# Shaping a minibinder for a bacterial helix-turn-helix protein

The surface this binder covers is a small patch made of a loop and the helical stretches that follow it. It belongs to a bacterial HTH cro/C1-type domain-containing protein, and the sequence here may be just one domain of that protein.

The target: MITELNNKQQSKADKELAAYRLRQARIDAGYPTANHASVSFGWSIKTYLQHEEAKRPFNAETALKYSKAFKVSSVWLLGGNADV

The starting design, an 81-residue minibinder: MVENLSEEEKKLYINDLKIMVEYAYKKYGKKKPESFDFSTEEGVKKSKEIFIKDFGPKDLGKQFKIYEEYFDIVIEILKNQ

The two are predicted to dock like this:
Amino acid sequence: MITELNNKQQSKADKELAAYRLRQARIDAGYPTANHASVSFGWSIKTYLQHEEAKRPFNAETALKYSKAFKVSSVWLLGGNADV
Amino acid sequence: MVENLSEEEKKLYINDLKIMVEYAYKKYGKKKPESFDFSTEEGVKKSKEIFIKDFGPKDLGKQFKIYEEYFDIVIEILKNQ
């Protein structure tokens, strides 16, 4: 019971950390708006915004896609301790 | 065609273009002319002509085509208003 609640709290925090890091990576890469980045790379703006607004977590495959676009570690995007 | 864009998405494109143009002028140290107008079809067409005079592929690289596409999308959005 307590472990399940803590896991849900950690999962929410992980999703929000990933969204925060994604937004910062986008801006640092020179894309001042989310739609600008999405059009530049051919991504769905609706899906991208769900990830950047922490409405939906993104998996490792998606993190790799974003990491290549924004020149950051995919592990770091997902909340890891890697240097960006 | 803009026919597949929601009203929310149309507003997103217009606002993004404003931000992208401001960003480009700031990044490359150029003074943005005061004649930019993103409120009407004709205003955005004229703004596009100004932007292309100030920035070309040599300045923006692959992003030049993205900026052109954004201008064209916003022109079409405003044409249908």

On the target, the loop runs through Gly30, Tyr31, Pro32 and Thr33, while Asn35, His36, Val39, Ser40, Ile45 and Leu49 lie in helices. Every structure and binding outcome here is computed, not measured.

Each trial mutates the best design so far, called the parent, and is compared with it. Mutations are always in the binder. The starting design is the first parent, and it cannot be placed on the target with confidence.

1. How does predicted affinity change on mutating isoleucine 66 to lysine? Result: It falls. The mutation swaps a branched hydrocarbon in the binder's third helix for a flexible, positively charged side chain. Neither version has a reliable position on the target, so contacts cannot explain the drop. The parent stays.

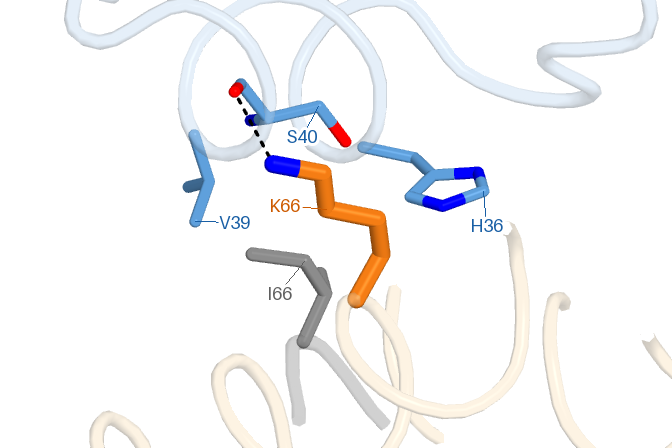
Isoleucine 66 to lysine near target His36, Val39 and Ser40, with the old side chain in gray, the new one in orange and target residues in blue. Each close-up shows one of several predicted models, with close polar atoms joined by dashes; the text counts only contacts that most of the models share.

2. After tyrosine 13 to leucine, methionine 20 to tryptophan, glutamine 63 to arginine and tyrosine 70 to asparagine, does the binder bind more or less avidly? Result: Less avidly, the prediction suggests. The first two mutations are in the first helix and the others in the third. Together they remove two aromatic rings, add a larger one elsewhere and introduce a charge. The binding arrangement is still uncertain, no single mutation can be blamed, and the set is dropped.

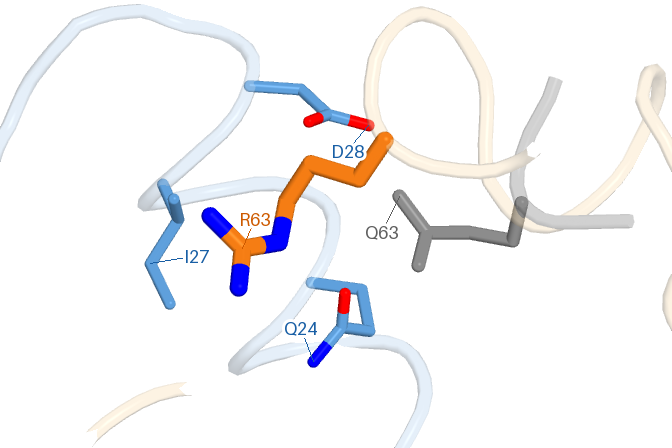
Glutamine 63 to arginine near target Gln24, Ile27 and Asp28, with the old binder laid onto the new pose.

3. Does combining glutamate 9 to leucine, aspartate 16 to lysine and glutamate 69 to isoleucine reduce affinity for the target? Result: Yes, it is predicted to. Three acidic residues disappear, two from the first helix and one from the third, shifting the binder's charge in the positive direction. With no dependable complex to inspect, the cause is unclear. The starting design remains the parent.

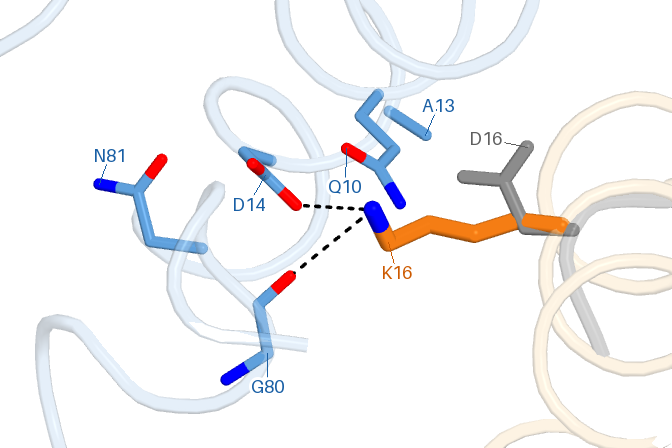
Aspartate 16 to lysine near target Gln10, Ala13, Asp14, Gly80 and Asn81, with the old binder laid onto the new pose.

4. Is the effect of leucine 12 to lysine, isoleucine 19 to valine, isoleucine 66 to leucine and tyrosine 70 to tryptophan positive, negative or null? Result: Negative for predicted affinity. The first helix gains a charge and loses a little bulk, while the third gets a differently branched side chain and a bigger ring. The binder again finds no clear place on the target, leaving the decline unexplained. None of these is kept.

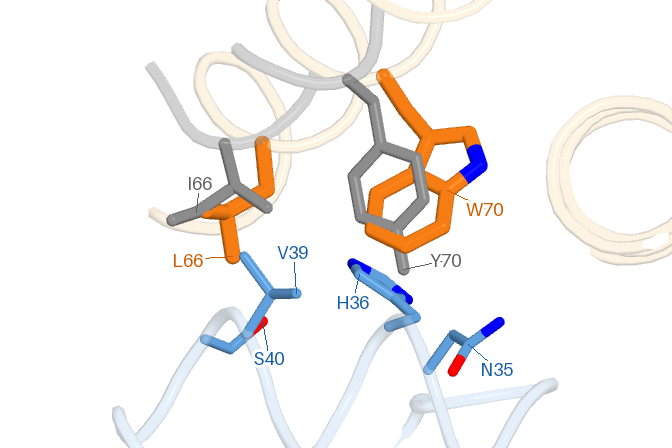
Tyrosine 70 to tryptophan and isoleucine 66 to leucine, with target Asn35, His36, Val39 and Ser40.

5. What is the verdict on glutamate 9 to arginine, glutamate 69 to glutamine and tyrosine 70 to phenylalanine? Result: Highly beneficial to predicted binding. A well-defined complex appears for the first time. In the third helix, Phe70 nestles against target Asn35, His36 and Val39, and Gln69 grazes Val39. In the first, Arg9 just reaches target Ile45. Phenylalanine is tyrosine without the hydroxyl, a group that is costly to bury without a hydrogen-bond partner, so the plain ring may suit this spot better. Two negative charges also leave, however, and the credit cannot be divided. This design becomes the parent.

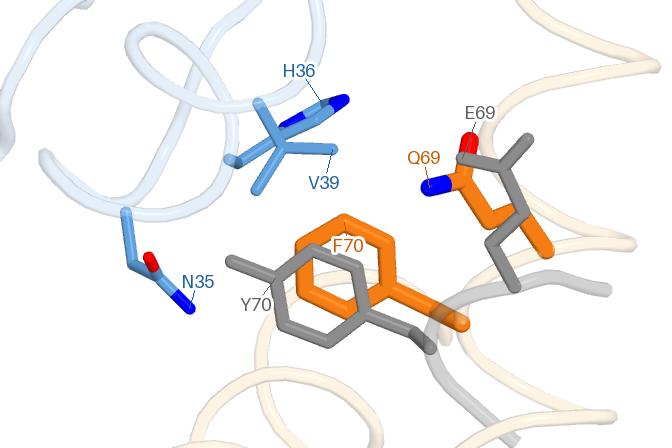
Tyrosine 70 to phenylalanine and glutamate 69 to glutamine, with target Asn35, His36 and Val39.

6. How do tyrosine 13 to methionine, tyrosine 67 to threonine and phenylalanine 70 to isoleucine change binding? Result: They badly erode it in the prediction. In the parent, Tyr13 rests on target Asn35 and Val39, Tyr67 brushes His36, and Phe70 meets all three. With these rings gone, the binder loses its defined position. Broad aromatic faces probably cover this helix better than smaller or more flexible side chains, though the trial cannot say which ring matters most. The parent stands.

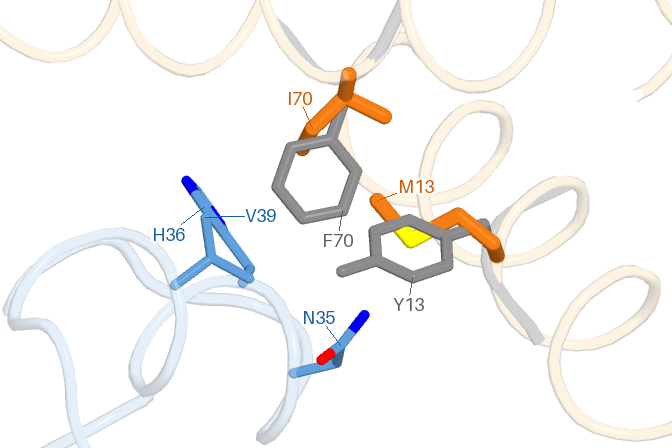
Phenylalanine 70 to isoleucine and tyrosine 13 to methionine by target Asn35, His36 and Val39, with the variant laid onto the earlier design's pose.

7. What happens to predicted affinity with leucine 12 to glutamine, tyrosine 13 to tryptophan and tyrosine 23 to tryptophan? Result: It rises. All three are in the first helix, and position 12 has no lasting contact with the target in either form. Trp13 inherits the tyrosine's place against target Asn35 and Val39, and Trp23 likewise lies on Gly30 and Pro32. Larger rings plausibly cover more of the same surface, and glycine and proline both offer good places for a flat ring to rest. Elsewhere, binder Tyr67 settles against His36, while binder Asp16 loses a hydrogen bond to Thr33. The gain belongs to the group, and all three are carried forward.

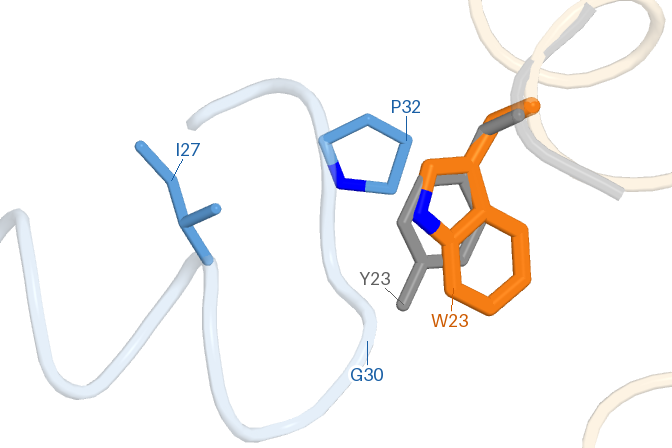
Tyrosine 23 to tryptophan, with target Ile27, Gly30 and Pro32.

8. With methionine 20 to glutamine, is the binder expected to hold the target more or less avidly? Result: Far less avidly. Met20, in the first helix, lies against target His36, and with glutamine the complex is no longer reliably defined. The two side chains are similar in length, so the likely problem is a polar amide where a nonpolar thioether meets the histidine ring. Because this mutation comes alone, it ties the loss directly to position 20. Methionine stays.

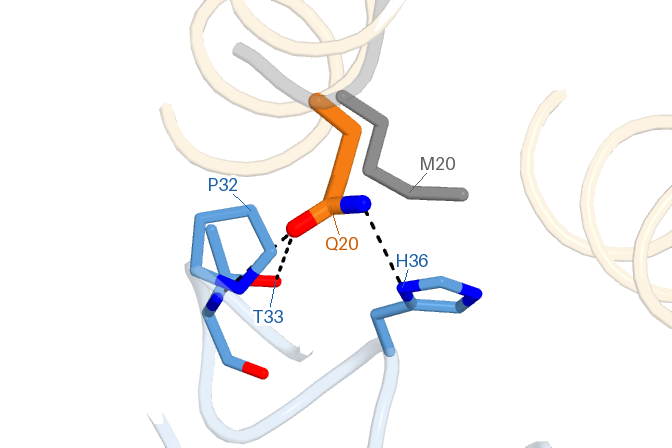
Methionine 20 to glutamine, with target Pro32, Thr33 and His36.

9. Does arginine 9 to proline lower predicted affinity? Result: Yes, it does. Arginine's light touch on target Ile45 disappears, and proline makes no contact in its place. Other binder residues adjust: Trp13 reaches Ile45 and Asp16 leans on Asn35, but Tyr67 slips off His36. Proline lacks the backbone hydrogen that helices use for hydrogen bonding, so it may disturb the first helix as well as remove a contact. The parent keeps its arginine.

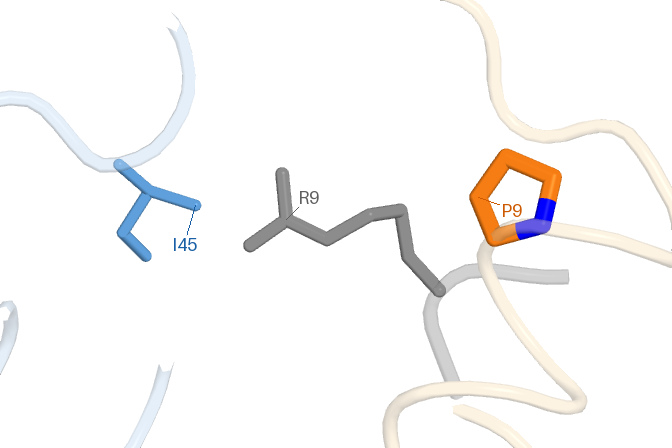
Arginine 9 to proline, with target Ile45.

10. Does glutamine 69 to phenylalanine have a positive, negative or null effect on predicted affinity? Result: Positive. In the current parent, Gln69 no longer holds any consistent contact with the target. Phenylalanine at this third-helix position lies against target Val39, joining binder Trp13 and Phe70 there. Valine offers only hydrocarbon, so covering it with a nonpolar ring is a reasonable explanation for the gain. Phe69 enters the parent.

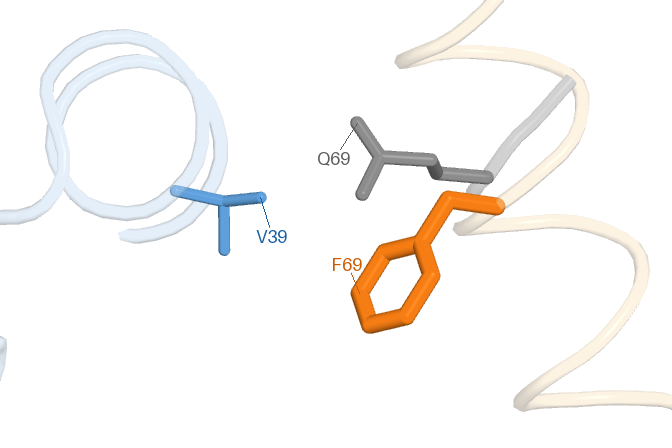
Glutamine 69 to phenylalanine, with target Val39.

11. What is the verdict on glutamine 63 to methionine, tyrosine 67 to lysine, phenylalanine 69 to isoleucine and phenylalanine 70 to methionine? Result: Severely detrimental, as computed. These mutations rewrite the third helix's binding face. In the parent, Gln63 rests against target His36 and hydrogen-bonds to it and to Ser40. Tyr67 skims His36, Phe69 covers Val39, and Phe70 spans Asn35, His36 and Val39. The variant has no trustworthy placement. Losing the amide and the rings could each contribute, and the whole set is discarded.

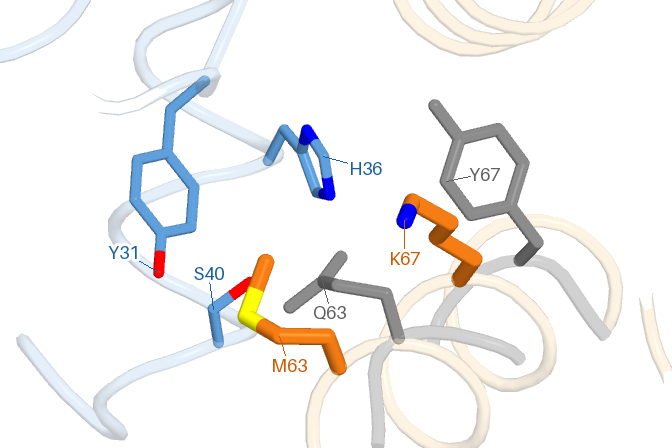
Glutamine 63 to methionine and tyrosine 67 to lysine, with target Tyr31, His36 and Ser40.

12. What do arginine 9 to glutamine, aspartate 16 to glutamate, methionine 20 to phenylalanine and phenylalanine 69 to tyrosine do to binding? Result: They sharply weaken predicted binding, and the binder's position becomes uncertain. In the parent, Arg9 grazes target Ile45, Asp16 sits against Thr33 and hydrogen-bonds to Asn35, Met20 meets His36, and Phe69 meets Val39. Several of these swaps look conservative, but an extra methylene, a stiffer side chain or an added hydroxyl can each upset a close fit. Which does so here is unresolved. The parent is unchanged.

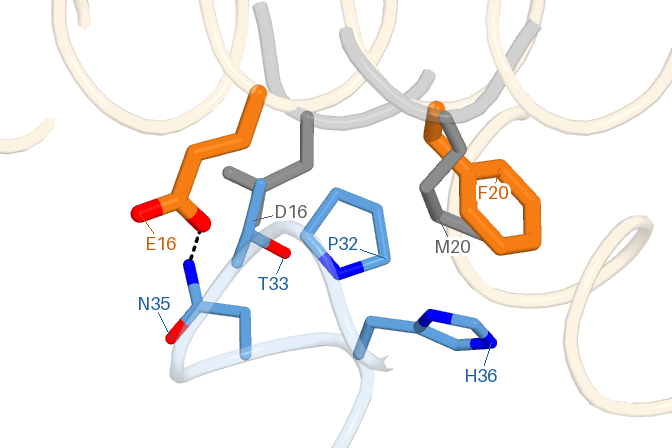
Aspartate 16 to glutamate and methionine 20 to phenylalanine, with target Pro32, Thr33, Asn35 and His36.

13. How does predicted affinity respond to lysine 62 to glycine, isoleucine 66 to valine and asparagine 80 to glutamine? Result: It falls. All three lie in the third helix, but only position 66 keeps contact with the target, resting on Ser40 as either isoleucine or valine. Binder Trp13 even gains a contact with target Ile45, so the contacts do not account for the loss. One possibility is that glycine, with its very flexible backbone, loosens the helix just before Gln63. The variant is set aside.

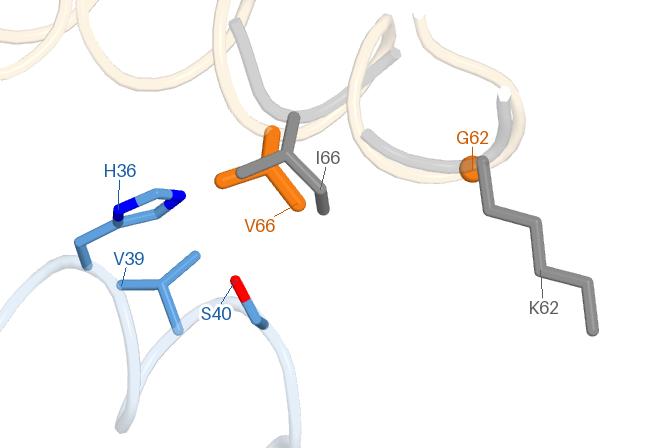
Isoleucine 66 to valine and lysine 62 to glycine, with target His36, Val39 and Ser40.

14. After alanine 24 to leucine, isoleucine 66 to valine, valine 74 to alanine and leucine 78 to tyrosine, does the binder bind more or less avidly? Result: More avidly, by prediction. Val66 again rests on target Ser40, and binder Trp13 again reaches Ile45. Both also happen in trial 13, with the opposite outcome, so neither is enough to explain the gain. Position 24 in the first helix and positions 74 and 78 in the third make no regular contact with the target. They may alter how the binder's helices fit together, but that is conjecture. All four mutations pass into the parent.

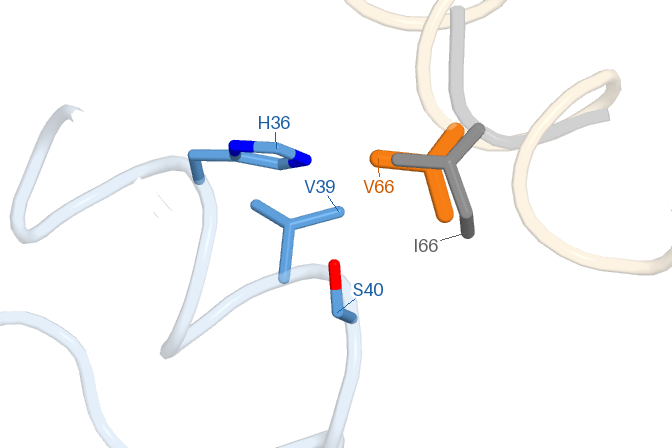
Isoleucine 66 to valine, with target His36, Val39 and Ser40.

15. Does glutamine 63 to valine reduce the binder's affinity? Result: Yes, the predicted reduction is large. Glutamine's amide hydrogen-bonds to target His36 and Ser40, whereas valine is shorter, has no polar side-chain atoms and falls out of contact. Binder Tyr67 loses its hold on His36 too. This lone mutation suggests that position 63 needs both reach and hydrogen-bonding ability. Gln63 is retained.

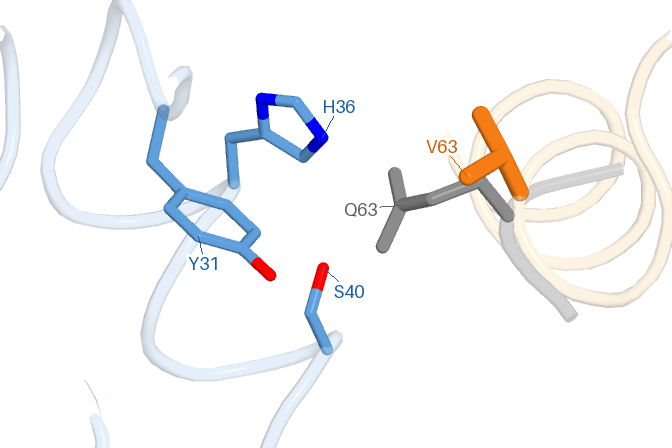
Glutamine 63 to valine, with target Tyr31, His36 and Ser40.

16. Is aspartate 16 to threonine positive, negative or null for affinity? Result: Strongly negative in the prediction. Locally, little seems wrong: threonine keeps the contact with target Thr33 and the hydrogen bond to Asn35, and also presses against Asn35. But binder Trp13, one helical turn away, loses its contacts with Asn35 and Ile45. The branched threonine may shift that ring, or its neutral hydroxyl may be a poorer partner than aspartate's carboxylate. Keeping a hydrogen bond evidently does not guarantee an equivalent fit. Asp16 stays.

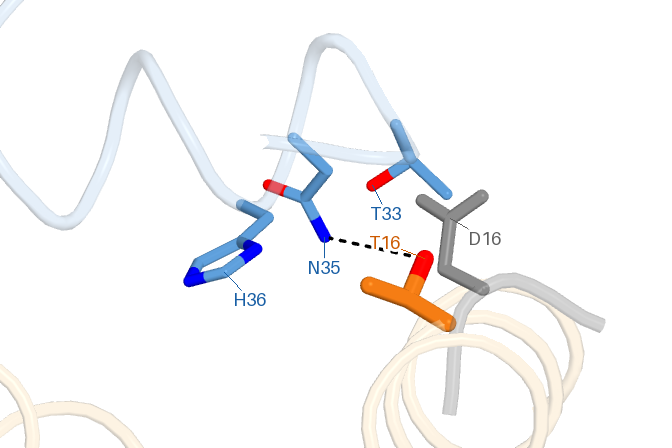
Aspartate 16 to threonine, with target Thr33, Asn35 and His36.

17. What is the verdict on aspartate 16 to proline, methionine 20 to isoleucine and phenylalanine 70 to isoleucine? Result: Very detrimental to predicted binding. The binder gives up Asp16's hydrogen bond to target Asn35 and contact with Thr33, Met20's fit against His36, and Phe70's coverage of Asn35, His36 and Val39. No convincing complex remains. A proline within the first helix could also bend it, but these effects cannot be separated. The parent is kept.

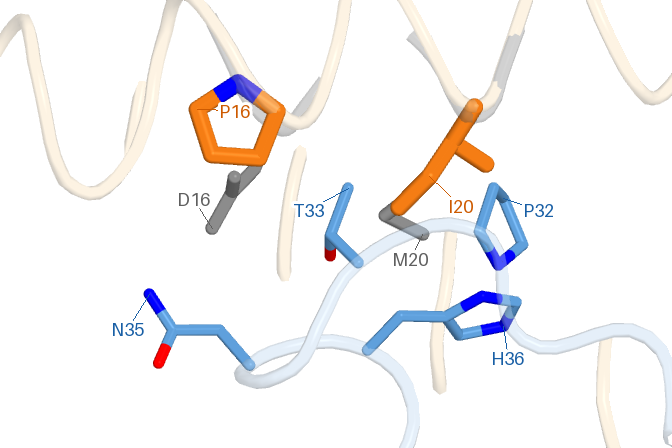
Aspartate 16 to proline and methionine 20 to isoleucine by target Pro32, Thr33, Asn35 and His36, with the variant laid onto the earlier design's pose.

18. How does methionine 20 to tryptophan change binding to the target? Result: It greatly erodes predicted binding. Methionine fits against target His36, while the tryptophan variant cannot be placed with any certainty. Tryptophan is largely nonpolar too, but bulky and rigid, and it probably overfills the space. Read alongside glutamine in trial 8, this suggests that position 20 needs a side chain that is both nonpolar and slender. The mutation is rejected.

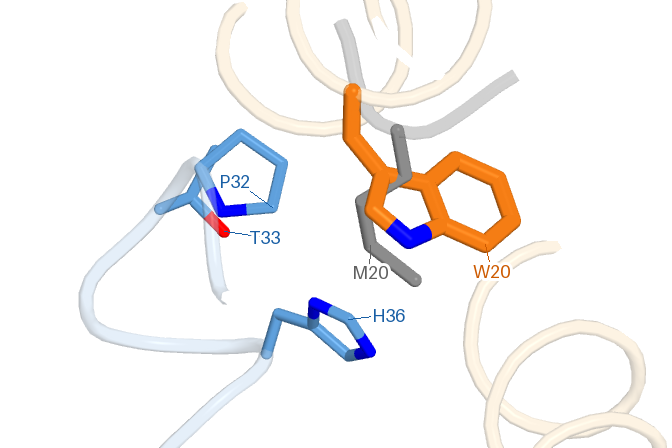
Methionine 20 to tryptophan, with target Pro32, Thr33 and His36.

The best design overall comes from trial 14, with a confidently predicted interface and far better predicted binding than the start. Its mutations, accumulated in trials 5, 7, 10 and 14, leave it with Arg9, Gln12, Trp13, Trp23, Leu24, Val66, Phe69, Phe70, Ala74 and Tyr78.

Its sequence: MVENLSEERKKQWINDLKIMVEWLYKKYGKKKPESFDFSTEEGVKKSKEIFIKDFGPKDLGKQFKVYEFFFDIAIEIYKNQ

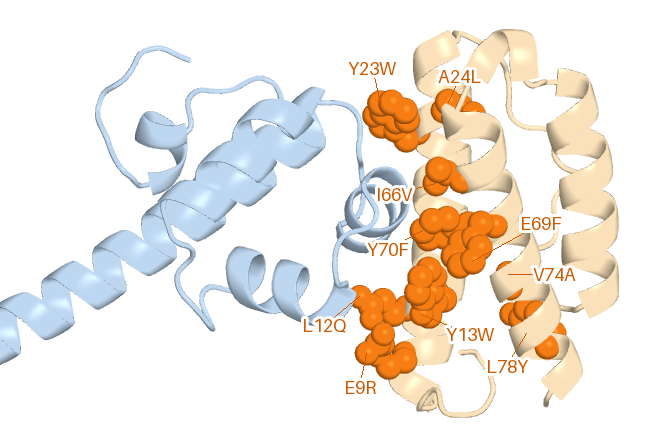
The whole final complex, with the target in pale blue, the binder in pale orange and side chains that differ from the start as orange spheres.

So what does this target want from a binder? The predictions favor two helices that present a mostly aromatic, nonpolar face with well-placed polar groups. Around target Val39, they favor rings: binder Trp13, which also reaches Asn35 and Ile45; Phe69; and Phe70, which also covers Asn35 and His36. Of these, only Phe69 shows its benefit in isolation. On the target's loop, binder Trp23 lies over Gly30 and Pro32, and Ile19 meets Pro32 and Thr33. Binder Tyr67 rests against target His36, and Val66 against Ser40.

Three binder residues present from the start have the clearest support from single mutations. The predictions favor aspartate at 16 to hydrogen-bond with target Asn35, slim and nonpolar methionine at 20 against His36, and glutamine at 63 to hydrogen-bond with His36 and Ser40. They disfavor threonine at 16, a polar or bulky residue at 20, a short nonpolar one at 63, and proline at 9. Combinations that strip rings from the binding face or put glycine in the third helix also fare poorly, and the predictions favor avoiding them.